Side-chain fit between a minibinder and a nuclear transport factor 2 family protein

A tryptophan on a β-strand is the most distinctive residue of this site on the target, a nuclear transport factor 2 family protein from Pseudomonadota. The site also includes a tyrosine, several valines, a serine–asparagine loop and a largely nonpolar helix face.

Target sequence: MSGIKGAPTFCAYRTRKPPMSADSAQACTAVFTAALIRRDIEGALALLTDDVVFFYSNGTAVVGKEAFAALMTASWKVVADYSYSTLDQAWVSETEDAAAAIYSFAWSGRVGEAEVGGGGRGTRVFRKTPGAGWRIAHEHLSTGQWRP

Starting minibinder, 71 residues: MKEITVPVEVEDGTIILTITITEDENGEPVWDVIATPEDFDPISDDDKLEARFLLQVLFPGAFINKITFLQ

Here is the predicted structure of the unmutated complex.
């Protein structure tokens, strides 16, 4: 898969202050989200464990980096101007080598001339991998906004 | 209400996904899909599975309420 055209960086003028290393789960999730906004598939894959599992709002499960990359690059080919964000993130557990966060998410884009989008709530589960730092091991998305 | 059309390629040919997007009582988008073969018939069970998979791959954050296959 090649030739996915870049979209503008989401919130291009926002100052981003999360930790910028794989030394924490917050840095991991921030870098991963930024990579998705930039359509940087290699950058996104670097923040996933080899055995990552995604559960999506439509009931699909995607297992592994290769399946995730195929899914995202195919989606970006059809959905122009893709944008993705998370809101109201809260850490429900954080230890030296494992963490979990919950949040609301929203996505938008364009199919042909039609503006499309959606949202819901999510959970990301992180592991600190020896030699590789923090990576996302699981993300579960469902319908319904999380509004603390 | 919005409508989009997305062609997907399955083993036997092209299936056209016609997607109608409405809102539920909370304002959240709901996707209803009609899948129609462009130039072949019948749509096999394997073609249906492949089309469902491609729809889900293309729009992972979307709530797909139902998919109806027409021949």
């Amino acid at each position: 898969m090649s030739g996915i055209k870049g979209a503008p960086t989401f919130c291009a003028y926002r100052t981003r202050k999360p930790p910028m290393s794989a030394d924490s789960a917050q840095a991991c999730t921030a870098v991963f989200t930024a990579a998705l906004i930039r359509r940087d598939i290699e950058g996104a894959l670097a923040l996933l464990t080899d055995d990552v599992v995604f559960f999506y709002s439509n009931g699909t499960a995607v297992v592994g980096k290769e399946a995730f990359a195929a899914l995202m690059t195919a989606s970006w080919k059809v959905v122009a101007d893709y944008s993705y964000s998370t809101l109201d993130q809260a850490w429900v557990s954080e230890t030296e080598d494992a963490a979990a966060a919950i949040y609301s998410f929203a996505w938008s884009g364009r199919v042909g001339e039609a503006e499309v989008g959606g949202g819901g709530r999510g959970t990301r589960v992180f592991r600190k991998t020896p030699g590789a730092g923090w990576r996302i091991a699981h993300e579960h998305l469902s319908t319904g906004q999380w509004r603390p | 209400m919005k409508e989009i059309t997305v062609p997907v390629e399955v083993e036997d040919g092209t299936i056209i996904l016609t997607i109608t997007i409405t809102e539920d009582e909370n304002g959240e988008p709901v996707w209803d899909v009609i899948a129609t073969p462009e130039d072949f018939d019948p749509i096999s069970d394997d073609d249906k599975l492949e089309a469902r998979f491609l729809l889900q791959v293309l729009f992972p954050g979307a709530f797909i309420n139902k998919i109806t296959f027409l021949q």

The binder met the target mainly through its first helix and the loop after it, with further contacts from its strands. Each candidate was made from the best design so far, the current lead, and compared with it. All structures were modelled, and computation rather than experiment decided whether a change strengthened binding, weakened it or left it alone.

1. Ile4→Leu altered a residue in the binder's first strand that rested on target Val111 and Val116. The change was predicted to be harmful, and the starting design remained the current lead. No reliable binding arrangement emerged. Leucine has the same size as isoleucine but branches farther from the backbone, so shape may have mattered in this setting.

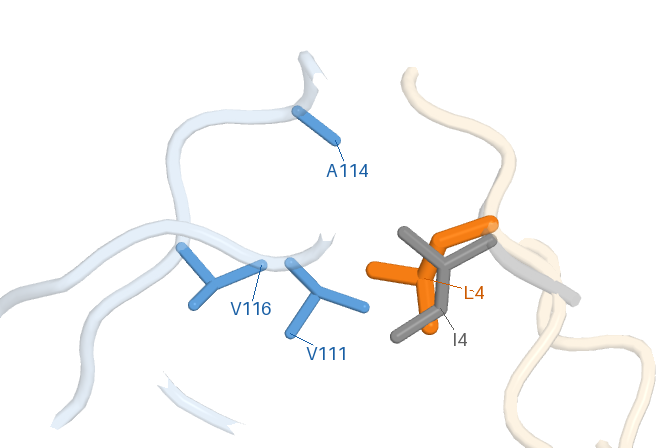
Binder Ile4→Leu beside target Val111, Ala114 and Val116, with the old side chain gray, the new one orange and target residues blue. Here and below, any dashes link polar atoms that lie close in one sampled model; the text counts only contacts that most of the models share.

2. Phe53→Leu replaced a residue of the binder helix that had no lasting contact with the target. Computed binding went up, and this candidate became the current lead. Leu53 lay against target Thr60 and Leu71, and the binder shifted. Its Leu54 reached target Leu71, while its Gln56 met target Tyr56 and exchanged a backbone hydrogen bond to target Asn58 for a bond to Ser57. The first strand gave up some packing. The smaller side chain probably let the helix settle where the ring had not fitted.

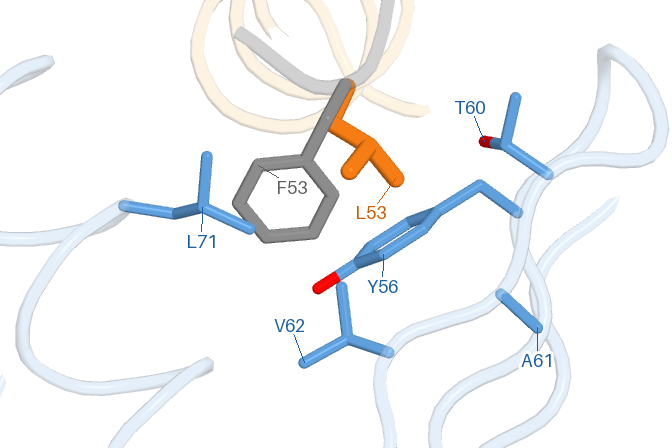
Phe53→Leu near target Tyr56, Thr60 and Leu71, with the old binder laid onto the new pose.

3. Lys2→Asn and Gly61→Thr were made together. Lys2, in the first strand, had hydrogen-bonded to the backbone of target Glu115, and Gly61, in the loop, had grazed target Ser57, Phe105, Gly119, Ser142 and Thr143. The pair was predicted to be very harmful and was dropped. The binder could not be placed with confidence. Threonine may have crowded a space suited to glycine, although losing the lysine could also have contributed.

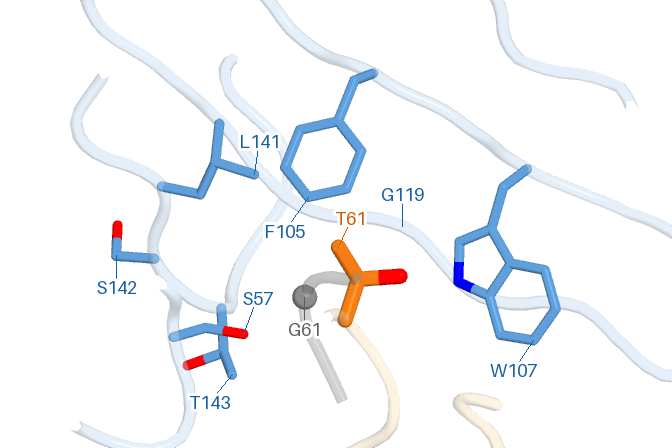
Gly61→Thr among target Ser57, Phe105, Trp107, Gly119 and Thr143.

4. Pro60→Met changed a loop residue that lay against target Phe105 and Trp107 and made a backbone hydrogen bond to the tryptophan. Computed binding went down sharply, so proline stayed. The modelled complex was too uncertain to show new contacts. Proline both restricts the backbone and offers a compact surface to aromatic rings, and a flexible methionine probably did neither job as well.

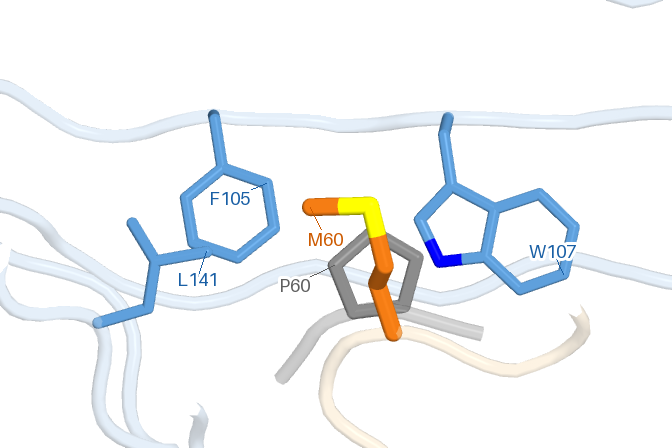
Pro60→Met beside target Phe105, Trp107 and Leu141.

5. Phe59→Leu removed the ring from a loop residue that had pressed against target Trp107 and Val111. This was predicted to be strongly harmful, and phenylalanine was retained. No dependable pose was found. Since leucine is also hydrophobic, the position seemed to need the reach or flat face of the ring.

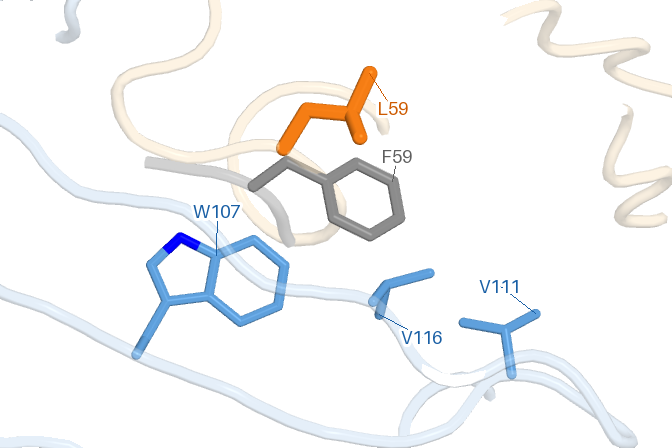
Phe59→Leu beside target Trp107, Val111 and Val116.

6. Ala62→Tyr enlarged a loop residue whose backbone hydrogen-bonded to target Ser57. Computed binding went down steeply, and the candidate was set aside. Its position on the target was unresolved. A backbone bond requires a close approach, which a bulky phenol ring may have prevented.

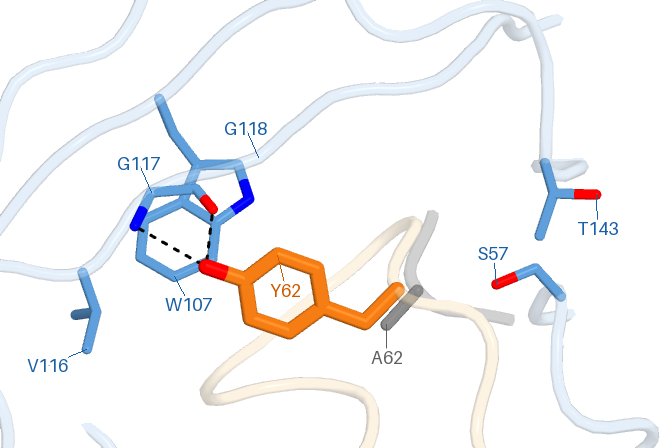
Ala62→Tyr among target Ser57, Trp107, Val116 and Thr143.

7. Ile4→Leu was combined with Gln56→Ile. In the current lead, strand residue Ile4 touched target Val116, while helix residue Gln56 lay against target Tyr56 and Asn58 and hydrogen-bonded to Ser57. The pair was predicted to be helpful, and both changes were carried forward. Each new residue kept the same packing partners, the bond from position 56 disappeared, and binder Phe59 gained contact with target Val116. Nonpolar packing on the tyrosine may have outweighed the lost bond. The first candidate's result pointed toward Ile56 as the source, but it came from a different background, so the credit remained uncertain.

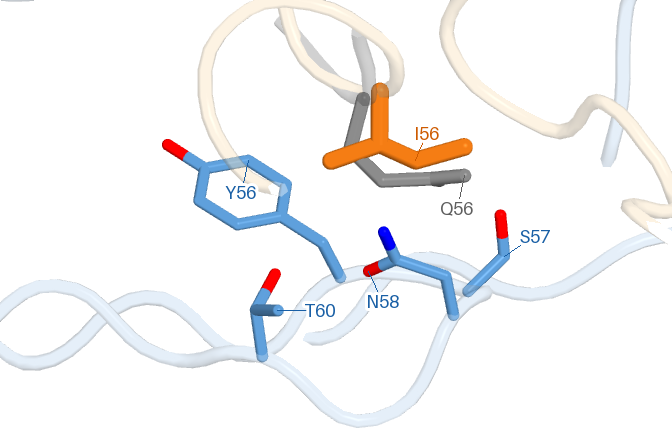
Binder Gln56→Ile beside target Tyr56, Ser57, Asn58 and Thr60.

8. Ala62→Leu put a branched aliphatic group on the loop residue whose backbone bonded to target Ser57. It was predicted to be very harmful, and alanine stayed. No convincing complex formed in the model. With tyrosine and leucine faring alike, bulk was a likelier cause than aromatic character.

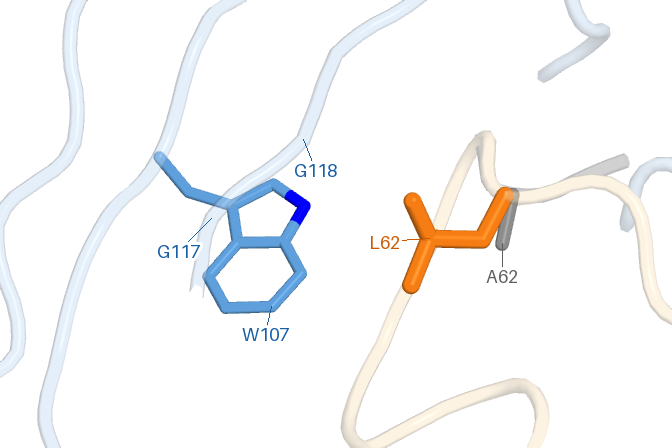
Ala62→Leu near target Trp107, Gly117 and Gly118.

9. Ile64→Met altered a loop residue that only brushed target Asn58. Computed binding went far down, leaving the current lead in place. The binder had no well-defined placement, and so faint an original contact did not explain the loss. Isoleucine may have supported the binder's own loop shape.

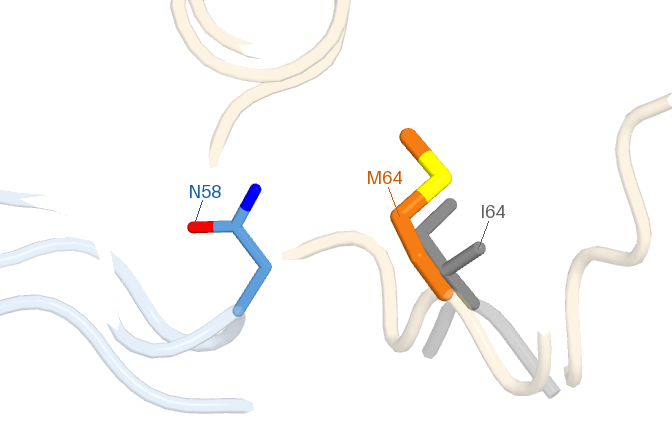
Ile64→Met beside target Asn58.

10. Phe59→Leu and Ala62→Gly trimmed two loop residues. The phenylalanine had touched target Trp107, Val111 and Val116, and the alanine backbone had bonded to target Ser57. The combination was predicted to be highly harmful and was discarded. It gave no trustworthy pose. Phe59→Leu had already been costly alone, so the effect of glycine could not be read from this candidate.

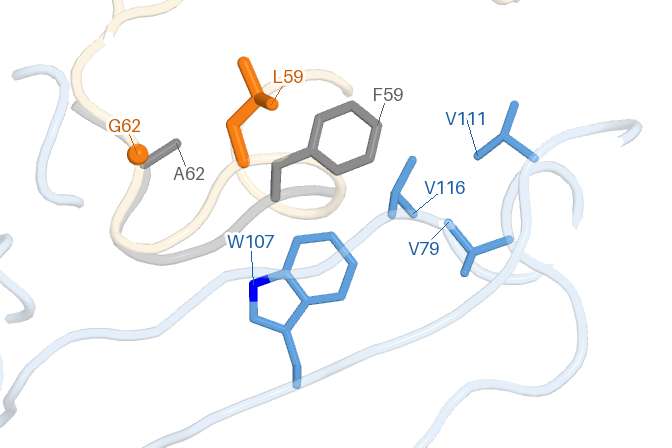
Phe59→Leu and Ala62→Gly with target Val79, Trp107, Val111 and Val116.

11. Arg52→His changed a helix residue that hydrogen-bonded through its backbone to target Asn58. Computed binding went down greatly, and arginine was kept. The new contacts could not be established. Histidine could in principle make the same backbone bond, so the cause was unclear, though its weaker preference for helices may have played a part.

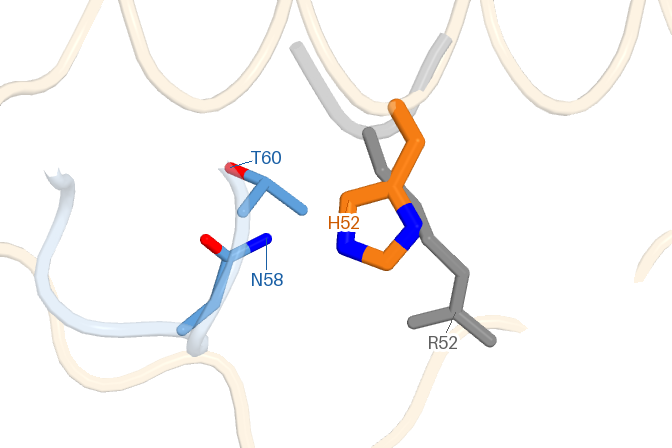
Arg52→His near target Asn58 and Thr60.

12. Leu4→Met placed an unbranched chain at the strand position that rested on target Val116. The change was predicted to be harmful and was not adopted. Methionine touched the same valine, so the contacts offered no clear explanation. It may have added flexibility without finding another partner.

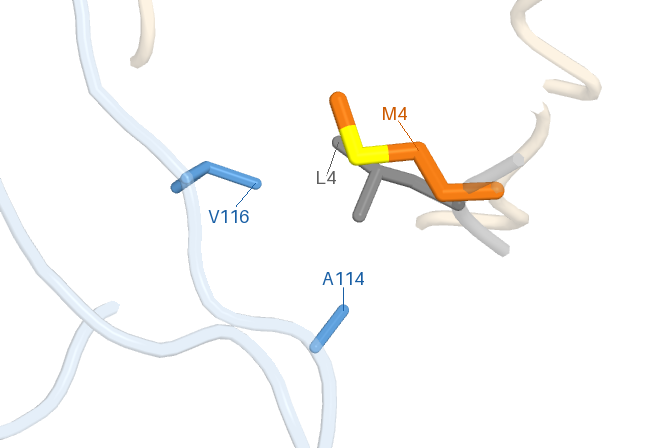
Leu4→Met beside target Ala114 and Val116.

13. Ile56→Leu moved the branch point of the helix residue lying against target Tyr56 and Asn58. Computed binding went down sharply, and isoleucine remained. Leucine still met target Tyr56 but touched Thr60 in place of Asn58. Binder Arg52 also lost its backbone bond to target Asn58, and binder Phe59 lost contact with target Val111. A small difference in shape apparently disturbed the seating of both helix and loop.

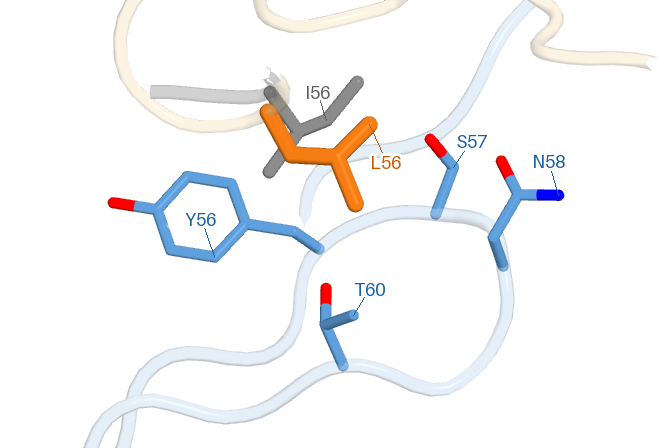
Binder Ile56→Leu beside target Tyr56, Ser57, Asn58 and Thr60.

14. Leu58→Met changed the end of the binder helix, where leucine contacted Ser75 and Val78 of the target helix. This was predicted to be helpful, and the candidate became the current lead. Methionine kept both partners and also reached target Val79, although binder Phe59 lost contact with target Val116. The longer, pliable chain probably covered nonpolar surface beyond the reach of leucine.

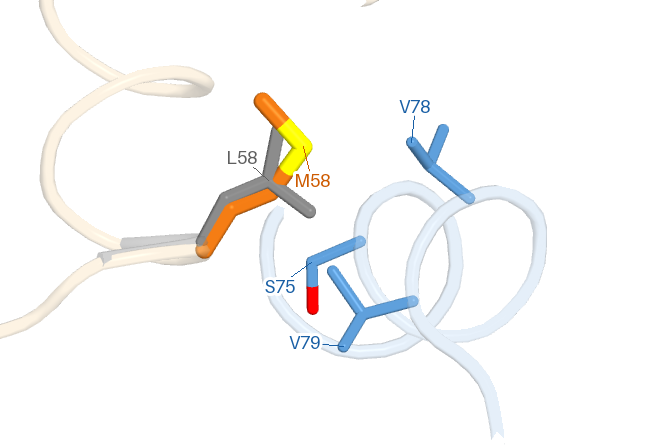
Leu58→Met beside target Ser75, Val78 and Val79.

15. Leu54→Phe introduced a ring at a helix position that leaned on target Leu71. Computed binding went down by a wide margin, so leucine was retained. The model yielded no credible arrangement. The space between the binder and target helices may have been too narrow for a rigid aromatic group.

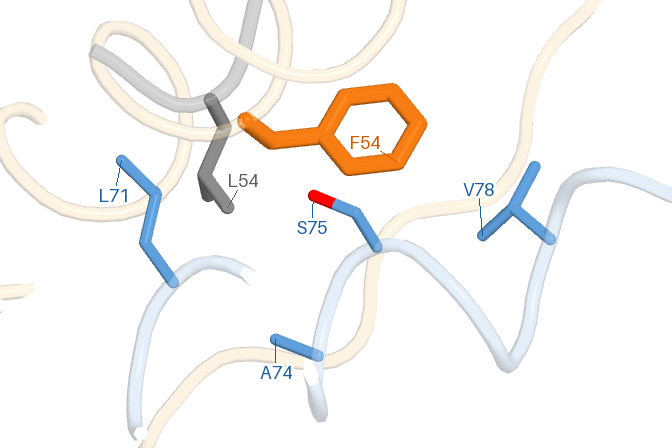
Leu54→Phe near target Leu71, Ala74, Ser75 and Val78.

16. Val57→Ile in the helix was paired with Ile64→Thr in the loop. The valine had nestled among target Tyr56, Leu71 and Met72, while Ile64 had skimmed target Asn58. The pair was predicted to be very harmful, and neither change was kept. Ile57 retained the valine's partners, Thr64 had no persistent target contact, and binder Val6 gained packing against target Val78. Crowding at position 57 and poorer loop support at position 64 were both plausible, but could not be separated.

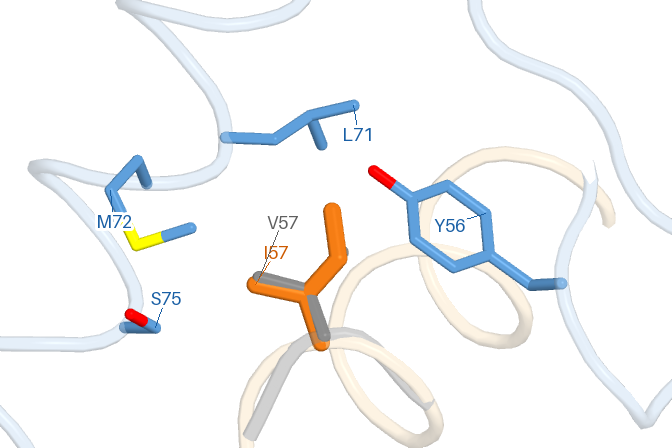
Val57→Ile among target Tyr56, Leu71, Met72 and Ser75.

17. Val6→Leu lengthened a first-strand residue in light contact with target Val78 and Val111. Computed binding went down steeply, and the current lead stood. No reliable pose was available to explain this. Valine favors strands, and the larger leucine may have upset the binder's own packing or its approach to the target.

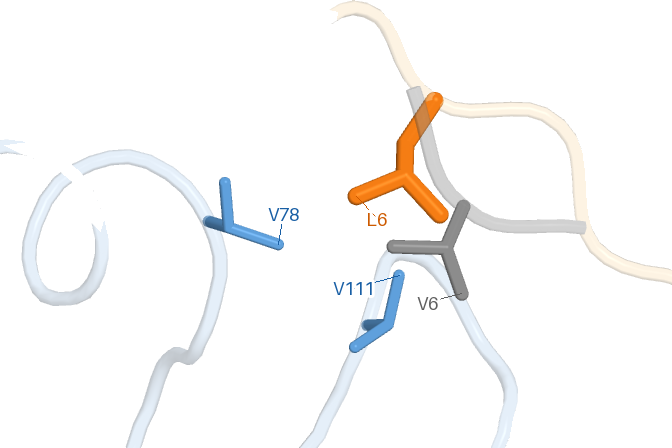
Val6→Leu near target Val78 and Val111.

18. Leu53→Asn accompanied Phe59→Leu. The helix leucine had covered target Thr60 and Leu71, and the loop phenylalanine had met target Trp107 and Val111. Together the changes were predicted to be strongly harmful and were rejected. The binder's placement became uncertain. A polar amide would probably suit target Leu71 poorly, but the loss of the ring could have accounted for the result by itself.

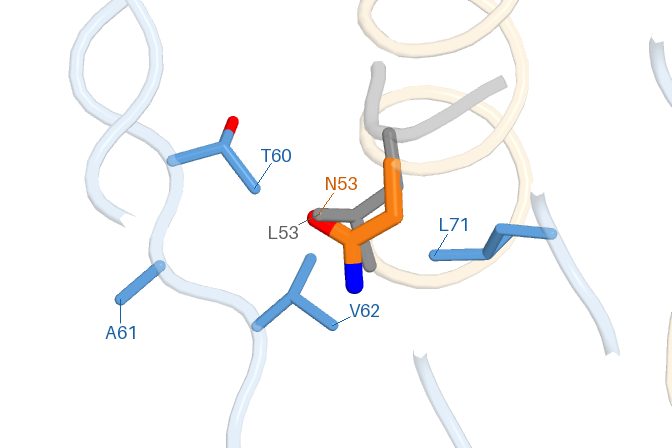
Leu53→Asn beside target Thr60, Ala61, Val62 and Leu71.

19. Phe63→Met replaced a loop ring that rested on target Thr143. The change was predicted to be harmless, with computed binding about the same, and the current lead was kept. Methionine made the same contact, suggesting that a sizeable nonpolar group sufficed here whether or not it was aromatic.

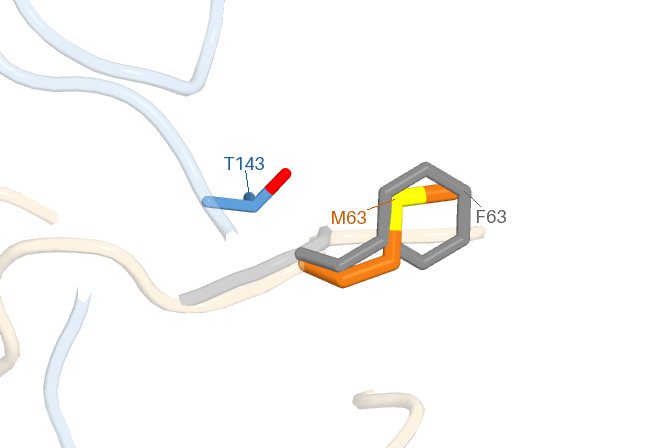
Phe63→Met beside target Thr143.

The best design overall was candidate 14, which carried Ile4→Leu, Phe53→Leu, Gln56→Ile and Leu58→Met. Its computed binding was far better than that of the starting design, and its interface was predicted with confidence.

Final sequence: MKELTVPVEVEDGTIILTITITEDENGEPVWDVIATPEDFDPISDDDKLEARLLLIVMFPGAFINKITFLQ

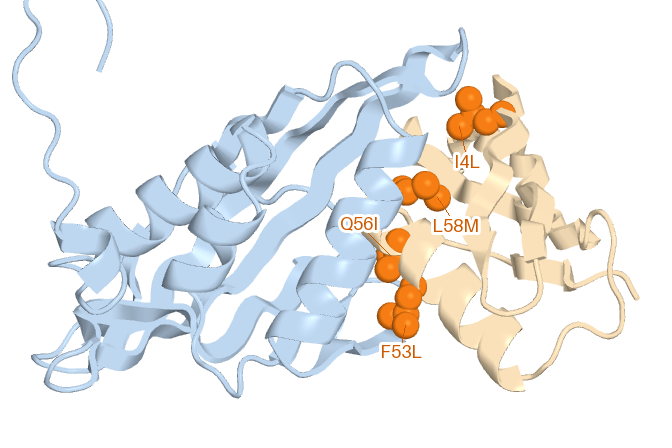
The whole final complex, with the target pale blue, the binder pale orange and side chains that differ from the start as orange spheres.

For this target, the predictions favored a binder helix with closely fitted, nonaromatic hydrophobic side chains. Binder Leu53, Leu54 and Val57 gathered around target Leu71, Ile56 lay on target Tyr56 and Asn58, and Met58 extended to target Val78 and Val79. In the binder loop, they favored an aromatic Phe59 and a rigid Pro60 against target Trp107, followed by small residues at position 62 and probably 61. Backbone hydrogen bonds from binder Arg52 and Ala62 engaged target Asn58 and Ser57, respectively. Against target Val116, leucine at binder position 4 did better than methionine, whereas position 63 accepted either phenylalanine or methionine.

The predictions argued against phenylalanine at binder positions 53 and 54, bulk at 62, and loss of the rings at 59 and 60. They also warned against assuming that a similar side chain or a light contact made a change safe: Ile56→Leu, Val6→Leu, Ile64→Met and Arg52→His each lowered computed binding greatly.